# Side-chain replacements in a minibinder for an HPF/RaiA family protein

The target is an HPF/RaiA family ribosome-associated protein from a Deltaproteobacteria bacterium.

Target sequence: MPIPTEITFHEIPHSDSVEAAIHRWVARLEHVHDRIIRCMVKIEQPHKSHRQGREFEIHVVLEWWGENIASSRHRHEDIYVAIADAFRASRRQLLHQRDTRRDFVKAPGTVRHVTNM

Starting binder sequence: SLSEREATRALRRLYAKIFRLMDKYERVMRAGDSSGAVREAEELIREAEELIREAKELAERASTPRGRRSLESALDVVREVREEVEEFLRRLQ

The two are predicted to dock like this:
Amino acid sequence: MPIPTEITFHEIPHSDSVEAAIHRWVARLEHVHDRIIRCMVKIEQPHKSHRQGREFEIHVVLEWWGENIASSRHRHEDIYVAIADAFRASRRQLLHQRDTRRDFVKAPGTVRHVTNM
Amino acid sequence: SLSEREATRALRRLYAKIFRLMDKYERVMRAGDSSGAVREAEELIREAEELIREAKELAERASTPRGRRSLESALDVVREVREEVEEFLRRLQ
């Protein structure tokens, strides 16, 4: 089953091609970790009124079993680069958590935040 | 040498090719261990290697650190896709 993915275009126009790109990146995460519960993506342009620094900001939040949450946030003037950077950071966090899985079993009841930069 | 604006345009074109590669890989992977999967995986690896060469050349030509970092990020993406396809190919064999 595909990972449930919620994509929010915050005060920017919706784009089918951007949604398709995000789903491609989500599919790559399934290859790394098979217990992802959902993915939430927020796309913003926080300084859109400023002529210099019209960057997109991509916030990716992943939830997977065991009360684990990973969050990444990346900016770039090209929306596809910002998306790629955010998902690559999320992938690294999933790989890191996978490597420490044994230790997680011994520390129950705490939500862990795995953030990359 | 590429200006920052030219690097951004090149990066956009490069990502279009990377997305086509990813789409092809998803189709091959979904078909599983079907007839021709080995040949298709080998073809994907060759496509990824071509994109790696293209991304390297673009990054070397970038005139700004930001442009180069963006193109190197794309290079890393293609390398990661190639590694995934290589692992898939190993499981078929």

All structures and binding effects described here are computed predictions, and none has been measured.

## Design 1: M29Q

M29, on the binder's first helix, rests against target H31. The M29Q variant is predicted to bind the target far more avidly than the starting design.

Glutamine keeps the packing and adds a hydrogen bond to H31. Its polar tip probably suits histidine better than methionine's thioether does, although contacts also shift elsewhere. This design becomes the parent.

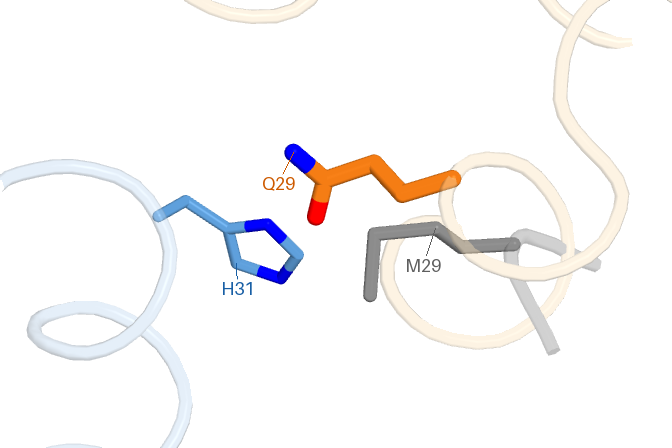
M29Q beside target H31, with the old side chain in gray, the new one in orange and the target's residues in blue. The close-ups each come from a single predicted structure, whose polar contacts are dashed; a bond that most other predictions lack is treated as absent in the text.

## Design 2: M22F

Binder M22, also on the first helix, packs against target W25 and R28. The predicted binding verdict for M22F is much worsened.

No reliable bound arrangement emerges, so there are no new contacts to explain the loss. A rigid ring may be harder to accommodate in this parent than flexible methionine. M22 stays.

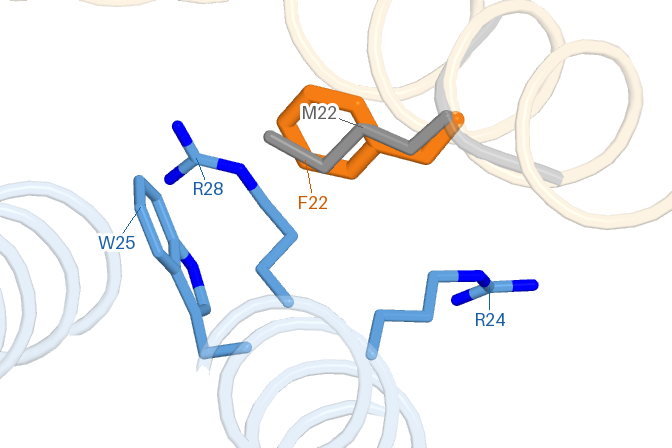
M22F laid onto the parent's pose, with target R24, W25 and R28.

## Design 3: S70A

S70, on the binder's third helix, only grazes target H76 and V81 in the parent. With S70A, predicted binding falls sharply.

Alanine brushes the same residues, while binder F19 loses its packing against target Y80. The local contacts do not explain so large a drop. The hydroxyl may matter, since it hydrogen-bonds to H76 in the starting model. Serine is kept.

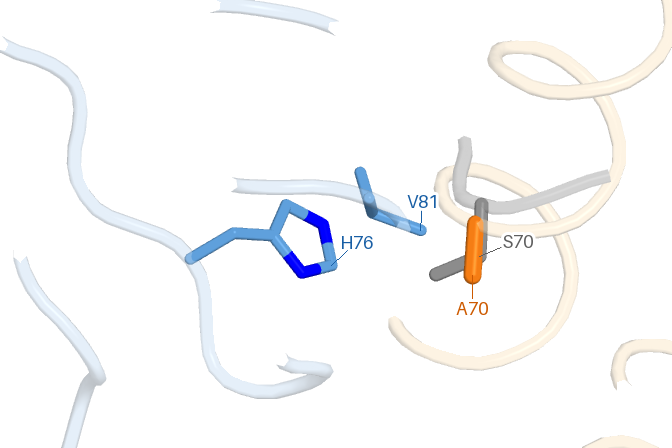
S70A near target H76 and V81.

## Design 4: F19Y

Binder F19 projects from the first helix to lie against target A21, R24 and Y80. F19Y is predicted to be a strongly affinity-reducing change.

Tyrosine still touches A21 and Y80, trades R24 for target W25, and hydrogen-bonds to W25 and the Y80 backbone. Elsewhere, binder E26 loses its hydrogen bond to target H31. This largely hydrophobic site seems to accept a polar group only at a cost that the new bonds do not repay. F19 remains.

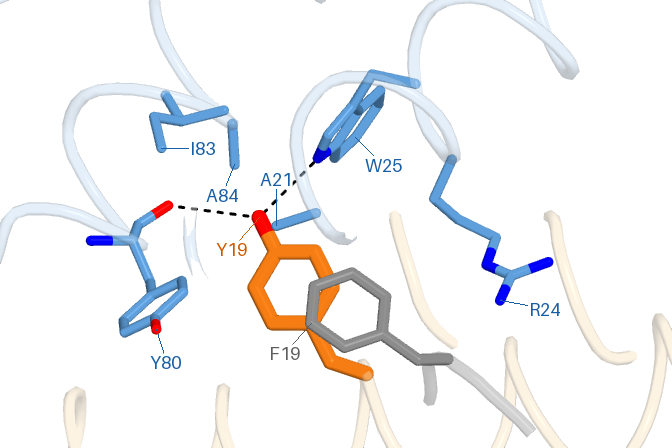
F19Y among target A21, R24, W25 and Y80.

## Design 5: E80Y

E80, on the binder's third helix, lies along target R88 and forms a salt bridge with it. The E80Y variant is expected to bind far less avidly than the parent.

The complex cannot be modelled with confidence. Tyrosine removes a negative charge and adds bulk beside an arginine-rich stretch of the target, and either could be responsible. Glutamate is retained.

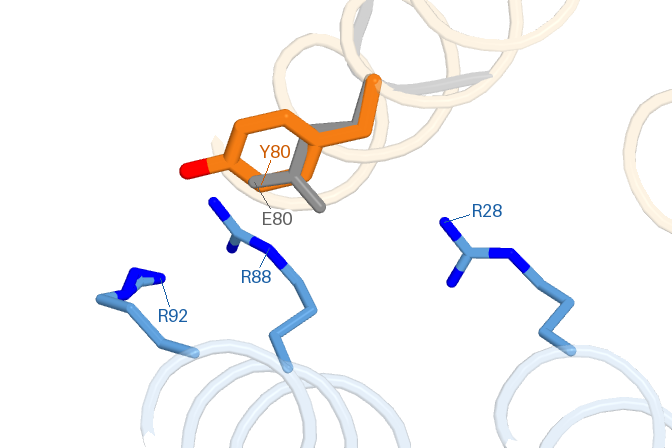
E80Y superimposed on the parent's pose, with target R28, R88 and R92.

## Design 6: Q29S

Binder Q29 both packs against target H31 and hydrogen-bonds to it. For Q29S, the computed verdict is much worse binding.

Serine makes only glancing contact with H31, and binder R12 no longer rests on target Y80. Polarity alone is evidently not enough: the side chain probably needs glutamine's length to reach the histidine. Q29 carries forward.

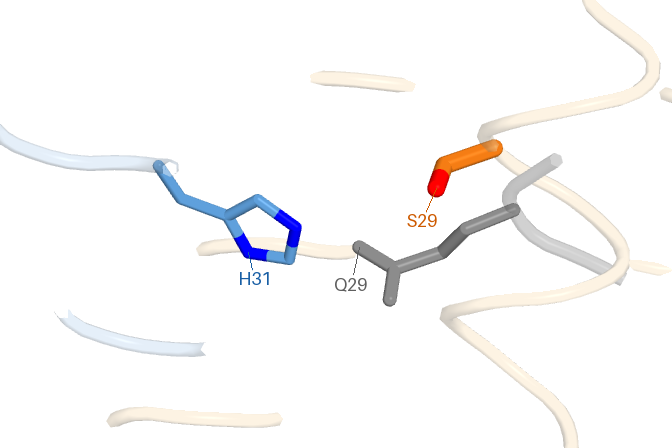
Q29S opposite target H31.

## Design 7: F19K

In the parent, the ring of binder F19 is nestled among target A21, R24 and Y80. With F19K, modelled binding goes down steeply.

The prediction settles on no dependable pose. Lysine gives up the flat aromatic surface and would bring a positive charge into a mostly nonpolar site next to R24, both plausible penalties. The parent is unchanged.

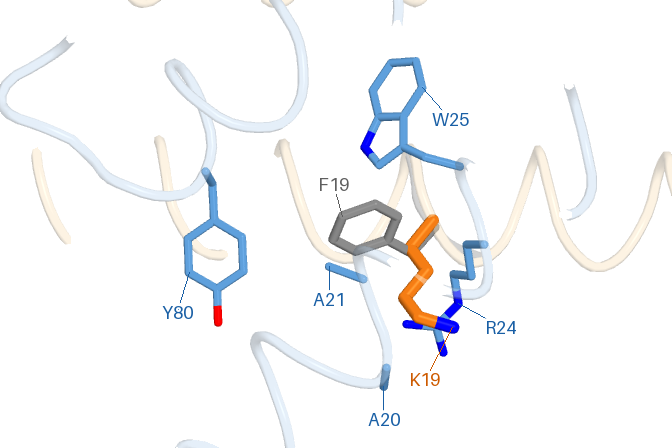
F19K placed on the parent's pose, with target A21, R24, W25 and Y80.

## Design 8: F19E

This replacement puts a negative charge where binder F19 meets target A21, R24 and Y80. F19E is computed to be a severely affinity-reducing change.

Again there is no trustworthy bound structure, even though glutamate could in principle pair with R24. Together with tyrosine and lysine, this suggests that the site favors a nonpolar ring over a hydroxyl or either charge. Phenylalanine stays.

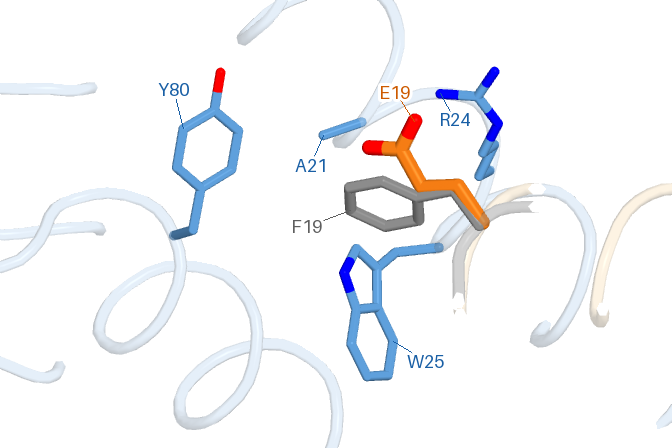
F19E overlaid on the parent's pose, with target A21, R24, W25 and Y80.

## Design 9: V81Q

The binder's V81, on its third helix, makes only slight contact with target R28. The V81Q variant is likely to bind much less avidly than the parent.

No convincing complex is predicted, and the loss of so faint a contact does not account for that. Valine might instead help hold the binder's own helices together. It is kept.

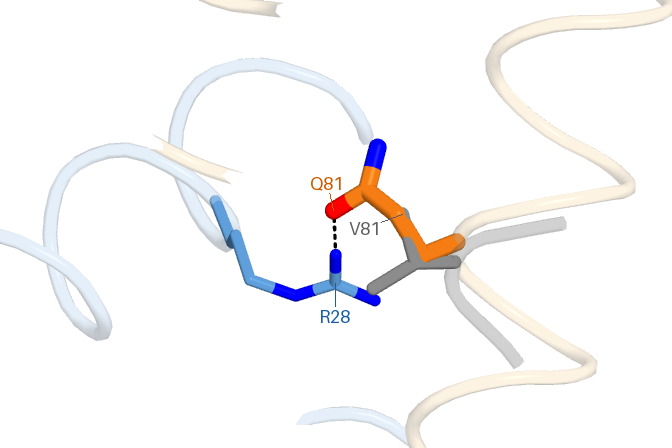
Binder replacement V81Q near target R28.

## Design 10: R12H

Binder R12, on the first helix, forms a salt bridge with D78 in a target loop and packs against target Y80. The predicted verdict for R12H is improved binding.

Histidine exchanges the salt bridge for a hydrogen bond to D78 and packs against both D78 and Y80. A compact ring may fit here more snugly, and with less freedom to lose, than a long arginine. M29Q/R12H becomes the parent.

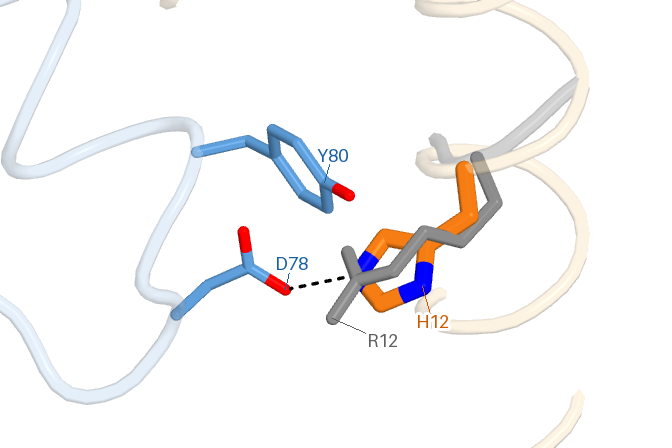
R12H beside target D78 and Y80.

## Design 11: E26S

E26, on the binder's first helix, hydrogen-bonds to target H31 but sits near the like charge of target E30. With E26S, predicted binding goes down.

Serine makes no lasting contact with the target. Binder E80 and E84 pick up contacts with target R28, but neither these nor relief from repulsion appear to make up for what the glutamate provides. E26 stays.

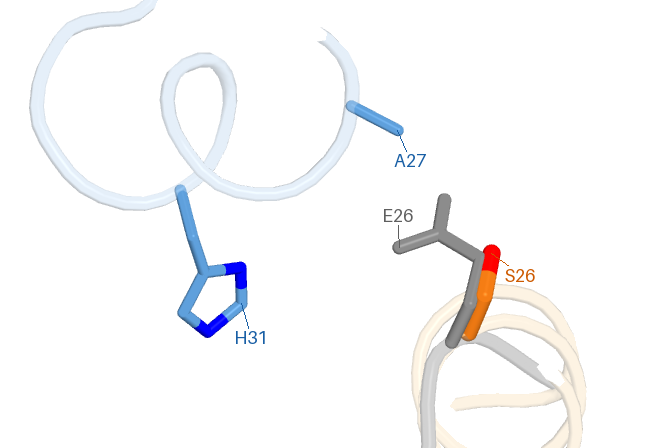
E26S near target A27 and H31.

## Design 12: E26H

Here histidine replaces binder E26, which bonds to target H31 while lying close to target E30. E26H is predicted to be an affinity-reducing change.

Histidine keeps a hydrogen bond to H31 and packs against it and target A27, so the contacts alone do not explain the decline. Both replacements at this position remove a carboxylate, which may be the better partner for H31 or may complement the nearby target arginines. Glutamate is retained.

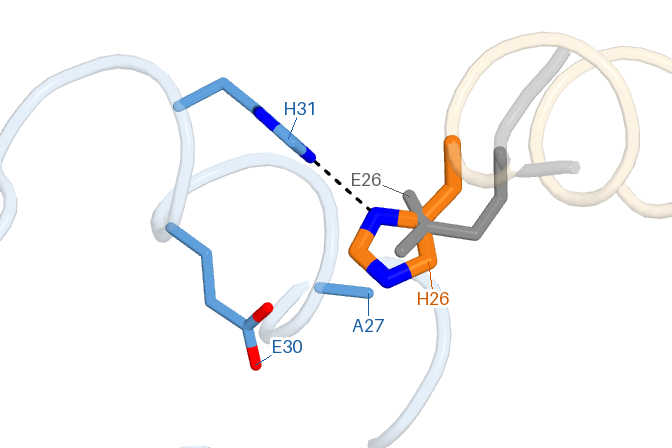
E26H with target A27, E30 and H31.

## Design 13: M22F

M22F is now made in the parent carrying R12H, where binder M22 still lies against target W25 and R28. This variant is expected to bind about as well as the parent.

Phenylalanine keeps both contacts and also reaches target R24, with no apparent net benefit. The same replacement fared far worse before R12H, so its effect seems to depend on the rest of the binder, in a way the contacts do not reveal. Methionine remains.

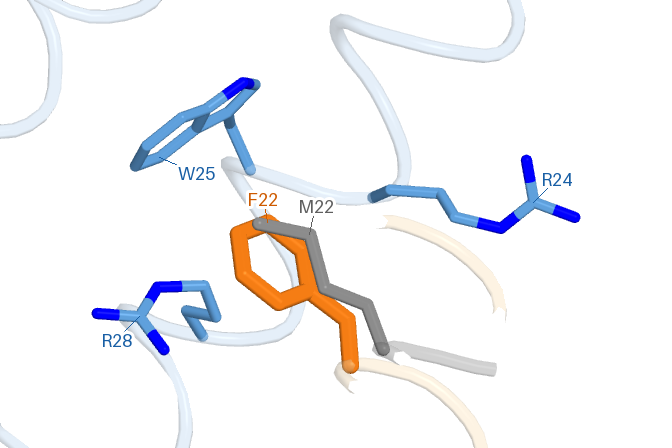
M22F against target R24, W25 and R28.

## Design 14: R66K

R66, on the binder's third helix, packs against E77 in a target loop and forms a salt bridge with it. The computed binding verdict for R66K is steady.

Lysine preserves both interactions, suggesting that either long, positive side chain can serve this acidic residue. With no gain, the parent keeps R66.

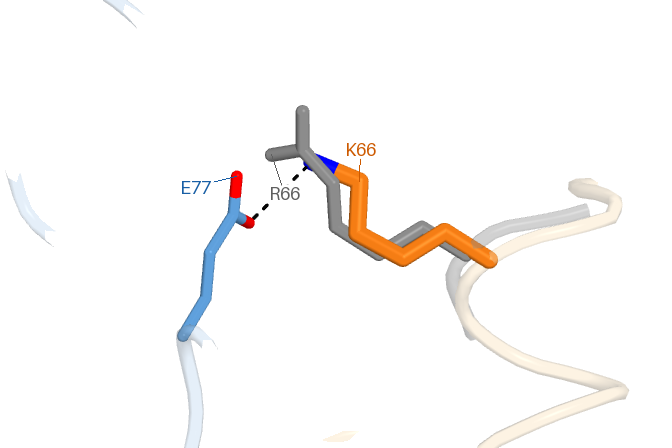
R66K beside target E77.

## Design 15: R30N

Binder R30, near the end of the first helix, has no persistent contact with the target. With R30N, modelled binding stays put.

Asparagine just brushes target H31. The position probably lies too far toward the rim for this exchange to matter, and the replacement is not carried forward.

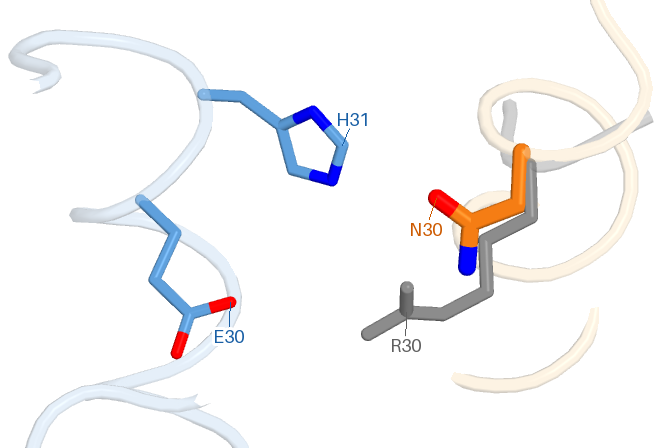
R30N near target E30 and H31.

## Design 16: S73T

Binder S73, on the third helix, lightly touches target V81, D85 and R88. S73T is predicted to be a strongly affinity-reducing change.

Threonine packs against target V81, but on the first helix binder H12 loses its packing with target D78, and binder D23 its packing with target R24. The extra methyl group may nudge the binder out of its seat, and β-branching is also less favorable in a helix. Serine stays.

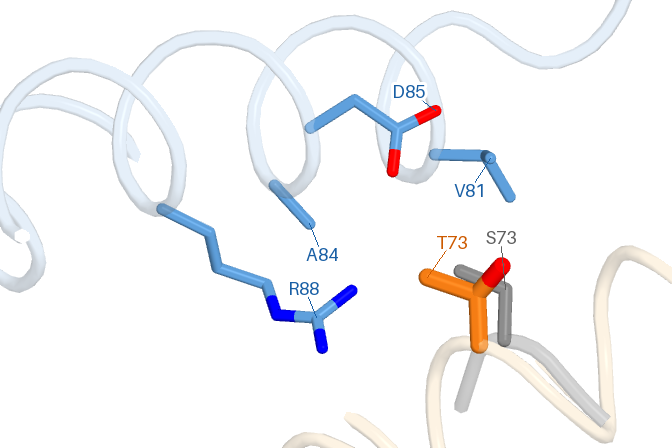
S73T among target V81, A84, D85 and R88.

## Design 17: V77I

V77, on the binder's third helix, rests against target W25. The V77I variant is predicted to bind far less avidly than the parent.

Isoleucine touches W25 and also target R88. However, binder E80 stops packing against R88, and binder E26 loses its hydrogen bond to target H31. The space seems sized for valine, with even slightly more bulk disturbing other contacts. V77 is kept.

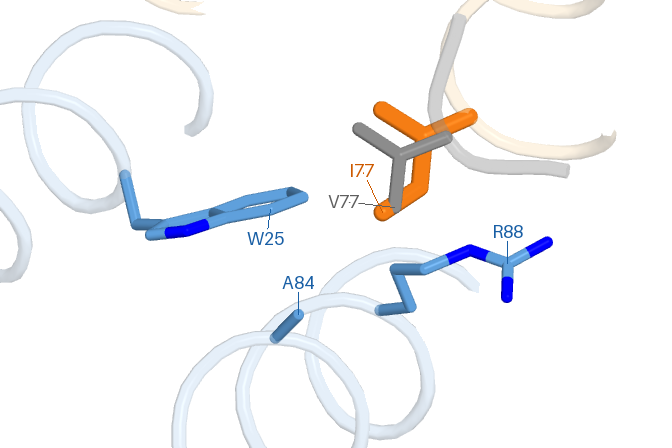
V77I with target W25, A84 and R88.

## Design 18: V77E

This replacement swaps binder V77, a nonpolar partner of target W25, for an acidic residue. The predicted verdict for V77E is greatly worsened binding.

The variant cannot be placed reliably on the target. Although target arginines lie nearby, glutamate is longer than valine and would press a charge against the tryptophan, probably a poor match on both counts. The parent is unchanged.

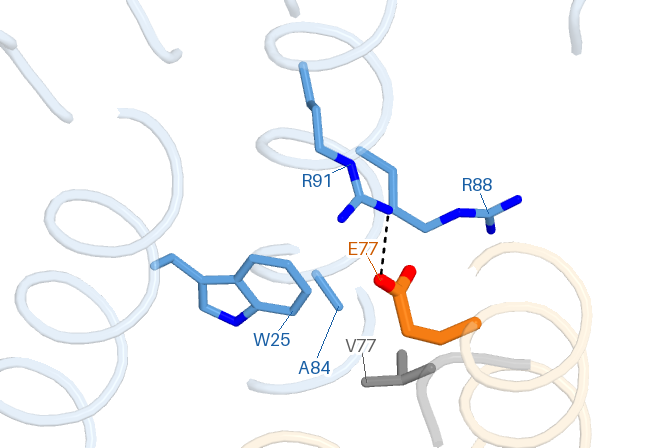
V77E near target W25, A84, R88 and R91.

## Design 19: H12W

Binder H12 hydrogen-bonds to target D78 and packs against both D78 and Y80. With H12W, predicted binding drops sharply.

The modelled complex is too uncertain to show new contacts. Tryptophan's broad, rigid rings may not fit a site that accommodates compact histidine or flexible arginine. H12 remains.

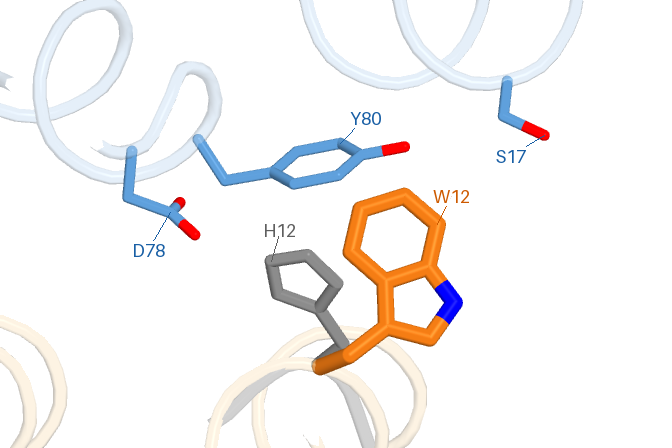
H12W laid onto the parent's pose, with target S17, D78 and Y80.

## What the predictions favor

The best design overall is R12H/M29Q. Its interface is modelled with confidence, and it is predicted to bind far better than the starting design.

Final binder sequence: SLSEREATRALHRLYAKIFRLMDKYERVQRAGDSSGAVREAEELIREAEELIREAKELAERASTPRGRRSLESALDVVREVREEVEEFLRRLQ

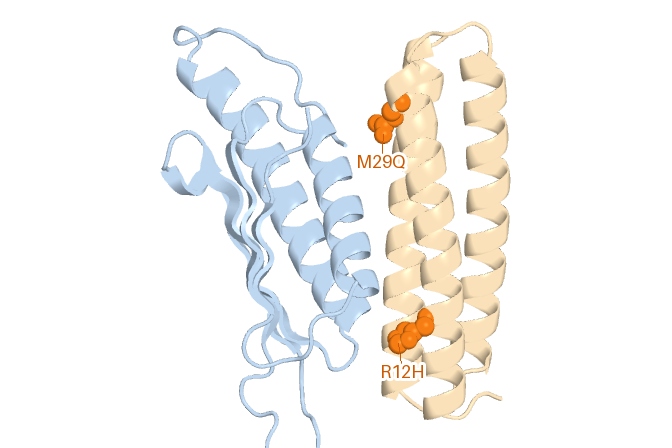
The whole final complex, with the target in pale blue, the binder in pale orange and the side chains that differ from the start as orange spheres.

At the center, the predictions favor closely fitted nonpolar side chains on the binder: phenylalanine at 19 against target A21, R24 and Y80, methionine at 22 against W25 and R28, and valine at 77 against W25. Phenylalanine at 22 is at best neutral.

Around that core, they favor polar groups with suitable reach. Binder Q29 and E26 engage target H31, histidine at 12 meets target D78 and Y80, and arginine or lysine at 66 pairs with target E77. Acidic binder residues answer the target's arginines, with D23 facing R24, E80 facing R88, and E84 facing R28 and R91. Of those acids, only E80 is tested by replacement.

The predictions argue against polar or charged groups at binder position 19, extra bulk at 73 or 77, tryptophan at 12, a short side chain at 29, and giving up the glutamates at 26 or 80. Binder S70, S73 and V81 are best left as they are despite their faint contacts. Throughout, preserving the fit of the whole interface appears to matter more than adding a local contact.